# Reading the interface of a minibinder for a carboxymuconolactone decarboxylase-like protein

The surface this binder covers is mostly helical, with small alanine and glycine residues set among larger hydrophobic side chains and a scattering of polar ones. It belongs to a carboxymuconolactone decarboxylase-like domain-containing protein from Arcobacteraceae. No affinity measurements stand behind this account; its structures and outcomes are all computed predictions.

The target sequence, which may be one domain of the protein: MTGEDLKAVKALKEISEDSSLSKREKHLVGLAVTLTLGCTVCSTRRFTEALEDDISKKELIDLSDFVAITSAGVISRTALSSWDDNNDEICTDGTCSVS

The starting minibinder, 94 residues long: SKLSGRNLTVDQAVEVIRRLFDAFIDRYASQLSDDHKERLRRFRDIFQEMARENPEDLAYIVLWAAAFLAEFGRANGVSVTLRDAERLLREVTN

Structure prediction before any mutation:
Amino acid sequence: MTGEDLKAVKALKEISEDSSLSKREKHLVGLAVTLTLGCTVCSTRRFTEALEDDISKKELIDLSDFVAITSAGVISRTALSSWDDNNDEICTDGTCSVS
Amino acid sequence: SKLSGRNLTVDQAVEVIRRLFDAFIDRYASQLSDDHKERLRRFRDIFQEMARENPEDLAYIVLWAAAFLAEFGRANGVSVTLRDAERLLREVTN
Repeated sequence: MTGEDLKAVKALKEISEDSSLSKREKHLVGLAVTLTLGCTVCSTRRFTEALEDDISKKELIDLSDFVAITSAGVISRTALSSWDDNNDEICTDGTCSVS
Repeated sequence: SKLSGRNLTVDQAVEVIRRLFDAFIDRYASQLSDDHKERLRRFRDIFQEMARENPEDLAYIVLWAAAFLAEFGRANGVSVTLRDAERLLREVTN
């Protein structure tokens, strides 16, 4: 860990503490972002942190399902457009291999 | 017999969604908990009702269901890609 890493961590903490978002809202938003991006390590940590701050397991599972269905809706609009052009490769994690 | 479902009826879309979810649950059974399977059956019912309520959007709803299975799998540690889900959709529509 470098001094620059420490400075960035401190800045992020300050932004989070000064936010008008509640602790609960920050947990849900942060988890929705990491779930959408597909970061398993990040999402596992955020699930643990949210449980420690008394967000129920049921609500976190419901959030995960909600993210899955809304993300799939976005993907389907892109897929419908791309697949009608008979492209062979499909974006699966927000990256496209079709040029 | 087009995958996009451009000529799908509501009954056909409802059946495709049933077959898609049931095939997914069967194929990935070893990676799915009982809780996963129960939630998937609830989402199957939700997508079927969406098809019944929105007959103008059947191709989109069927594709959405397939993409949802991939996204659900990714979120729950199932070894499935969007391409795998698309392939499964083609299998159940043939």

Each variant makes one edit to the template, meaning the best binder so far, and is compared with it. The starting design is the first template.

## Binder helix 4 and the region around target W83

If E86F were the only difference from the template, would binding remain the same? No, it is predicted to increase greatly. The binder's glutamate rests against target W83, while phenylalanine keeps that contact and also reaches target A79 and I90. An aromatic ring probably suits this hydrophobic patch better than a carboxylate does.

The pose also shifts: binder A67 meets target I75, binder R74 hydrogen-bonds to the backbone of target T36, and binder R90 settles against target W83. E86F joins the template.

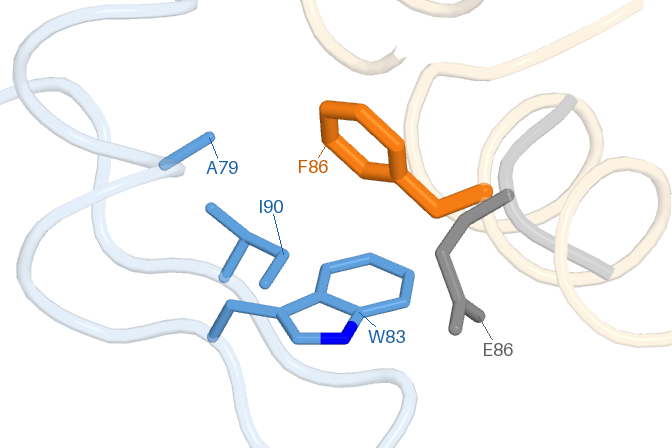
E86F is shown with the old side chain in gray, the new one in orange, and target A79, W83 and I90 in blue. In every panel, a dashed line is a polar contact in that particular model; the text counts only contacts that most of the models share.

Is R83K bad news for binding? No, the prediction is neutral. Binder R83 lies against target D88 and forms a salt bridge with target E89. Lysine gives up the D88 contact but keeps the positive charge and the bridge, which may be why little changes. The template keeps arginine.

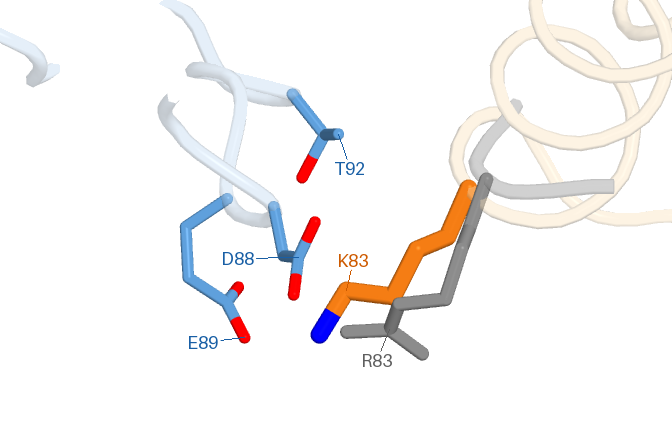
The binder's R83K edit appears beside target D88, E89 and T92.

In which direction does R90K shift affinity for the target? Neither; predicted affinity is about the same. Binder R90 touches target W83 and D85 and hydrogen-bonds to the backbone of target D84, D85 and N87. Lysine, also long and flexible, retains only the W83 contact and the N87 bond, so the others appear dispensable. The edit is not carried forward.

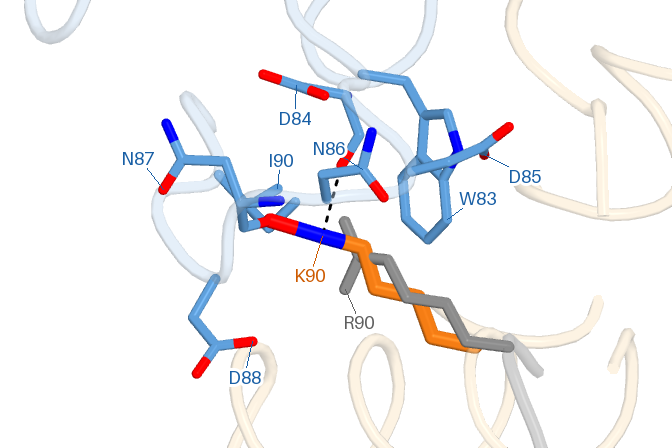
R90K is drawn with target residues including W83, D84, D85 and N87.

## Binder helix 3 along target D65 to S76

Is the F68Y variant expected to keep, gain or lose binding? It is expected to lose some. Both rings sit against target A68 and I69, so the contacts do not explain the drop. One possibility is that tyrosine brings its hydroxyl into a nonpolar spot with no hydrogen-bonding partner. The binder keeps F68.

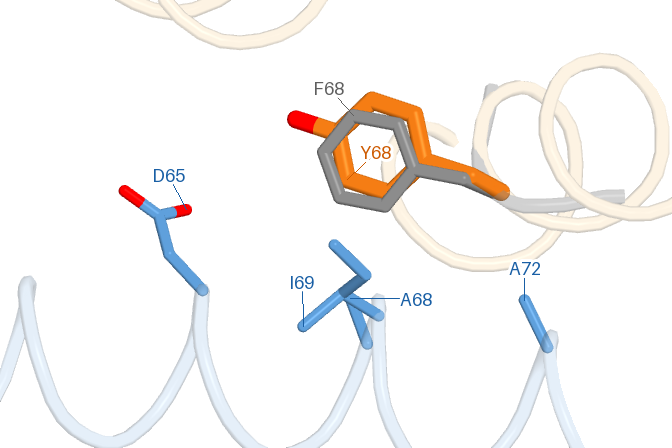
F68Y is shown with target D65, A68, I69 and A72.

Suppose F72I is swapped in: would that be an upgrade? No, it is a large downgrade in predicted binding. Binder F72 only grazes target D65 and A68, and isoleucine actually engages them more fully. Farther away, binder R6 gains a salt bridge with target D85, and binder F86 reaches target T92.

However, packing is lost between binder R39 and target I61, binder F43 and target I69, and binder E71 and target S71. Replacing a flat ring with a branched side chain may disturb how the neighboring residues sit on the target. F72 stays.

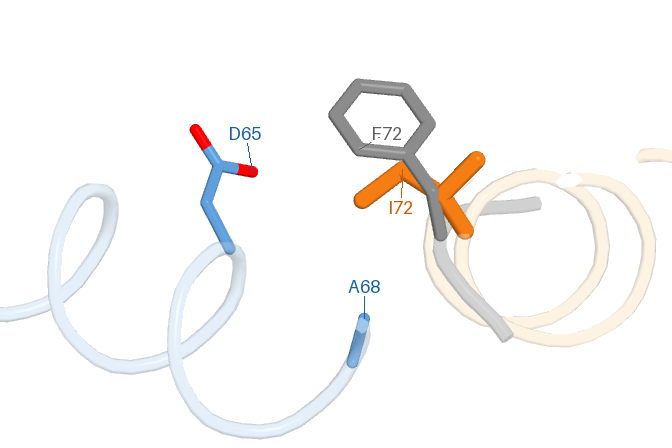
F72I appears next to target D65 and A68.

With W64E as the only change, would binding hold steady? No, it is predicted to fall sharply. Binder W64 lies across target I69, A72 and G73, hydrogen-bonds to the I69 backbone, and uses its own backbone to bond to target S76. The glutamate variant yields no reliable model of the complex, so its contacts are unknown.

The target's small alanine and glycine probably leave room for a broad ring, a space that a short, charged side chain would fill poorly. The template retains tryptophan.

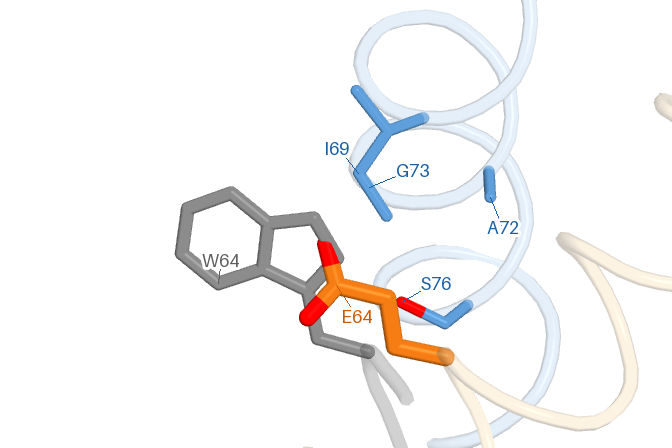
The site of W64E is shown with target I69, A72, G73 and S76.

## Around target L80, W83 and D85

Does R90L spell trouble for binding? Yes, predicted binding suffers badly. Arginine on binder helix 4 reaches target W83, D85 and the nearby backbone, whereas leucine finds no lasting contact. Binder F86 also trades target A79 for T92, and binder S4 picks up target W83. The position may need a long, unbranched side chain, with leucine's shape unsettling the neighboring ring. The edit is dropped.

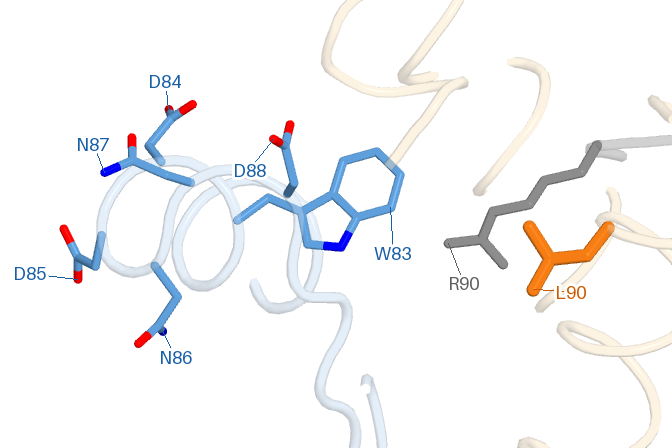
R90L is drawn beside the target stretch from W83 to D88.

Which way does Y60F move affinity? Neither way; it is expected to stay about level. On binder helix 3, Y60 leans on target S76 and R77 and hydrogen-bonds to the backbone of target G73. Phenylalanine lacks the hydroxyl and loses that bond, but keeps the packing and adds target L80. Either the bond contributes little or the added packing offsets it. The template keeps Y60.

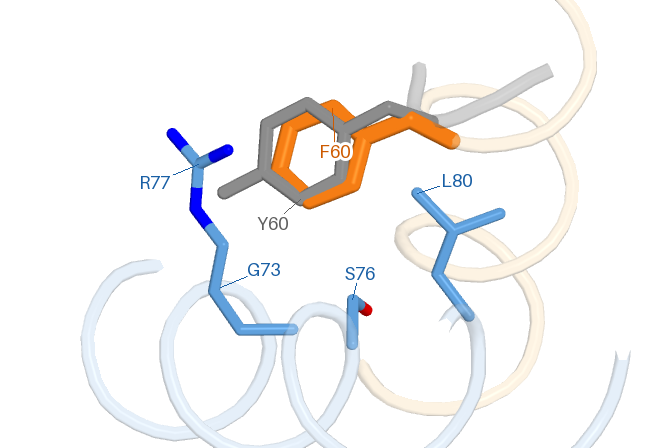
Y60F is shown among target G73, S76, R77 and L80.

Should the G5L variant keep, gain or lose binding? It is predicted to gain. Glycine, in a loop near the binder's N-terminus, has no consistent contact with the target. Leucine rests on target W83, and its backbone hydrogen-bonds to target D85, although binder L3 gives up its own contact with W83. A hydrophobic side chain at position 5 seems better placed to cover that ring. G5L is carried forward alongside E86F.

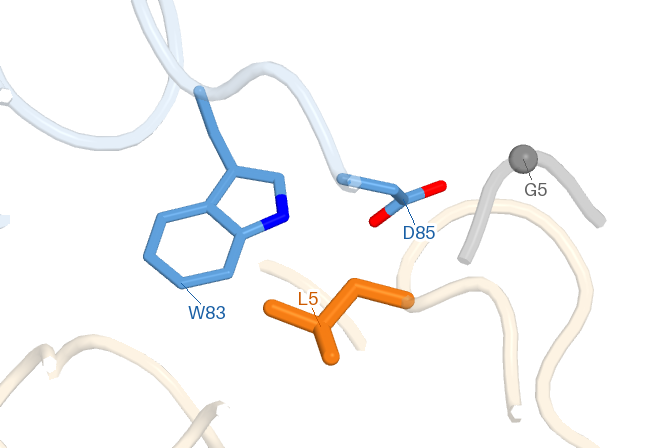
G5L appears with target W83 and D85, with the old binder laid onto the new pose.

## Both ends of the helix 3 contact strip

Would swapping in A75I be an upgrade? Yes, it is a predicted upgrade for binding. Binder A75 only brushes target S64, while isoleucine reaches target V67 and A68. The larger hydrophobic side chain probably fills space that alanine leaves open. The gain comes even though binder R74 loses its hydrogen bond to the backbone of target T36. A75I enters the template.

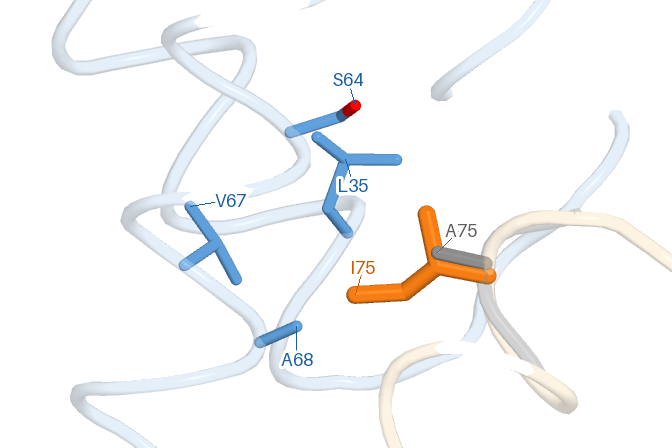
The binder's A75I edit is shown with target L35, S64, V67 and A68.

If Y60I alone set a variant apart from the template, would binding remain the same? Yes, modelled binding is about the same. In this template, binder Y60 touches target S76, R77 and L80 and bonds to the backbone of target G73. Isoleucine keeps only R77 and L80, and the backbones of binder L63 and W64 lose their hydrogen bonds to target S76. Hydrophobic bulk appears sufficient here, even without a ring. The template is unchanged.

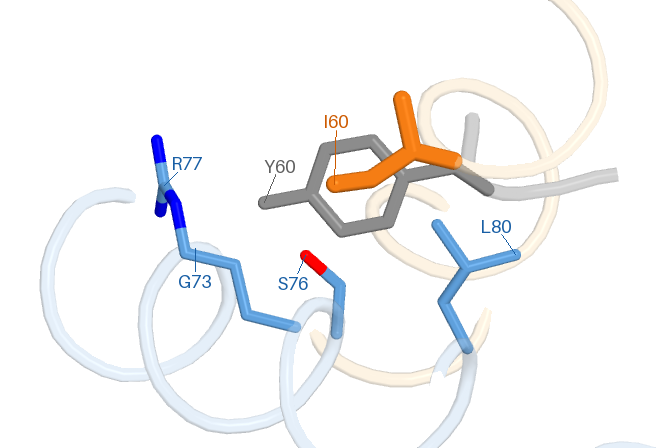
Y60I is drawn with target G73, S76, R77 and L80.

## The side chains covering target W83

Is L5I bad news for binding? No, it is neutral news in the prediction. Both side chains rest on target W83. Isoleucine also shows the backbone hydrogen bond to target D85, which leucine lacks in the current template's model, but this brings no clear benefit. Hydrophobic cover for the tryptophan seems to be what matters. The binder keeps L5.

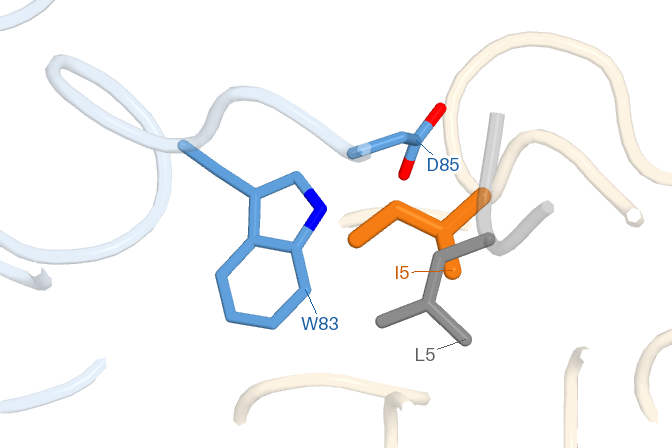
L5I appears beside target W83 and D85.

In which direction does F86W push affinity? Neither; computed affinity hardly changes. Binder F86 contacts target A79 and W83, while tryptophan keeps A79 and exchanges W83 for target T92. Either aromatic ring appears able to find useful packing here, with no reward for extra size. F86 remains in the template.

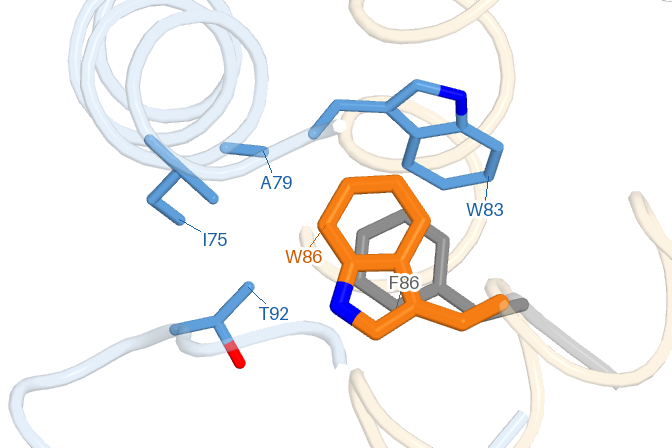
F86W is shown with target I75, A79, W83 and T92.

## The rim of the interface

Is R39A expected to keep, gain or lose binding? It is expected to weaken binding. On binder helix 2, R39 lies along target I61 and forms a salt bridge with target D65. Alanine makes neither contact, and binder F43 also loses target I69. Arginine probably earns its place through both reach and charge, though this edit cannot separate the two. R39 stays.

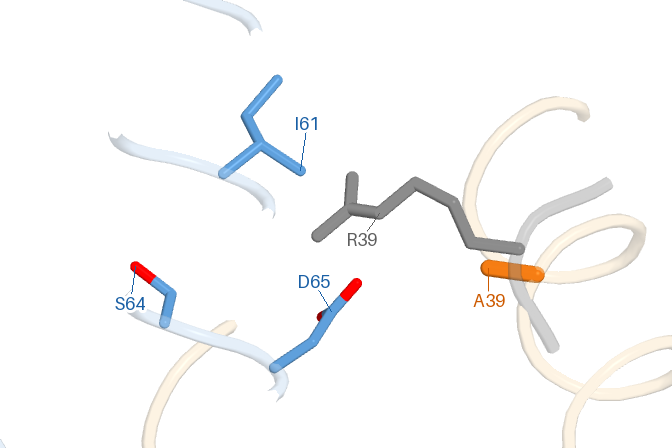
R39A is drawn near target I61, S64 and D65.

Suppose R90M goes in: is that an upgrade? No, for predicted binding it is more of a wash. In this template, binder R90 only packs against target W83. Methionine just skims target N87, while binder R83 gains a salt bridge with target E89. The edit is not kept.

A positive charge at binder position 90 therefore looks optional. Arginine, lysine and methionine share a flexible, unbranched stem that leucine lacks, which may matter. Still, leucine is tested on an earlier template, and direct contacts alone do not explain why it fares so much worse than methionine.

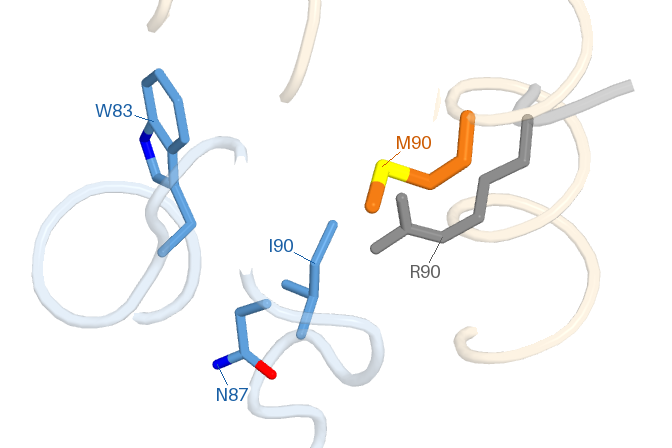
The binder's R90M edit appears with target W83, N87 and I90.

Which way does I75W shift affinity? Downward; affinity is predicted to drop. Binder I75 sits against target V67 and A68, but tryptophan leaves them for target L35 and G38. At the far end of the strip, binder Y60 loses target L80. The ring is probably too large for the space that isoleucine fills, so the template keeps isoleucine.

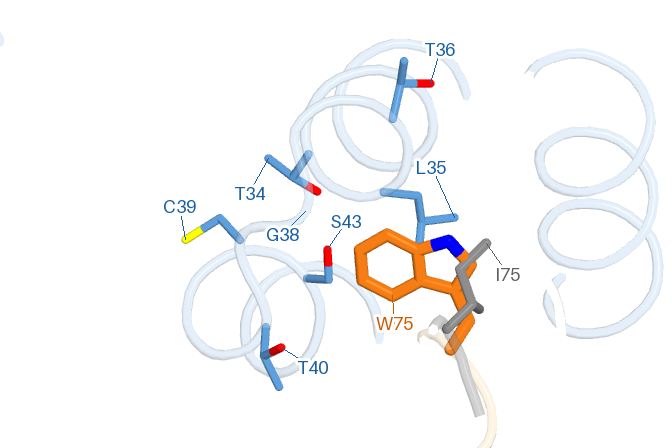
The binder's I75W edit is shown with target residues including L35, T36 and G38.

## The interface as a whole

The best design of the series carries G5L, A75I and E86F. Its predicted binding is far better than that of the starting design, and its interface is modelled with confidence.

Its sequence: SKLSLRNLTVDQAVEVIRRLFDAFIDRYASQLSDDHKERLRRFRDIFQEMARENPEDLAYIVLWAAAFLAEFGRINGVSVTLRDAFRLLREVTN

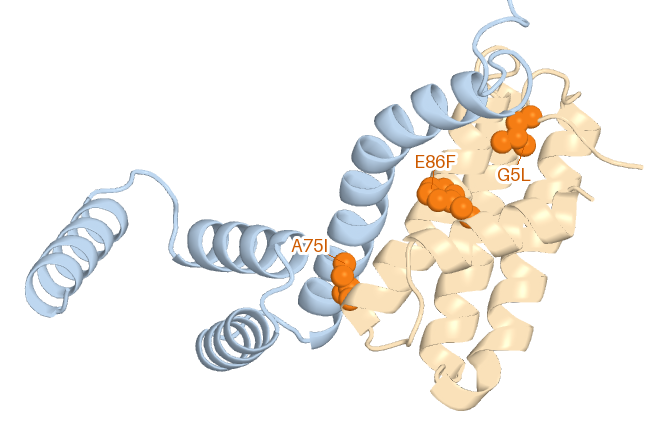
The whole final complex shows the target in pale blue, the binder in pale orange, and the side chains that differ from the start as orange spheres.

What does this target want from a binder? The predictions favor a hydrophobic face on binder helix 3, with tryptophan at position 64 over target I69, A72 and G73, phenylalanines at 68 and 72, and a medium-sized side chain such as isoleucine at 75. Around target W83, they favor an aromatic ring at binder position 86 and leucine or isoleucine at 5. At the rim, they favor binder R39 opposite target D65, and a long, flexible side chain at binder position 90. There is more freedom at binder position 60, which accepts tyrosine, phenylalanine or isoleucine, and at 83, which accepts arginine or lysine.

On the binder, the predictions argue against glutamate at 64 or 86, a ring hydroxyl at 68, isoleucine at 72 and leucine at 90. They also disfavor residues too small to reach the target well, such as glycine at 5 and alanine at 39 or 75, and one as bulky as tryptophan at 75.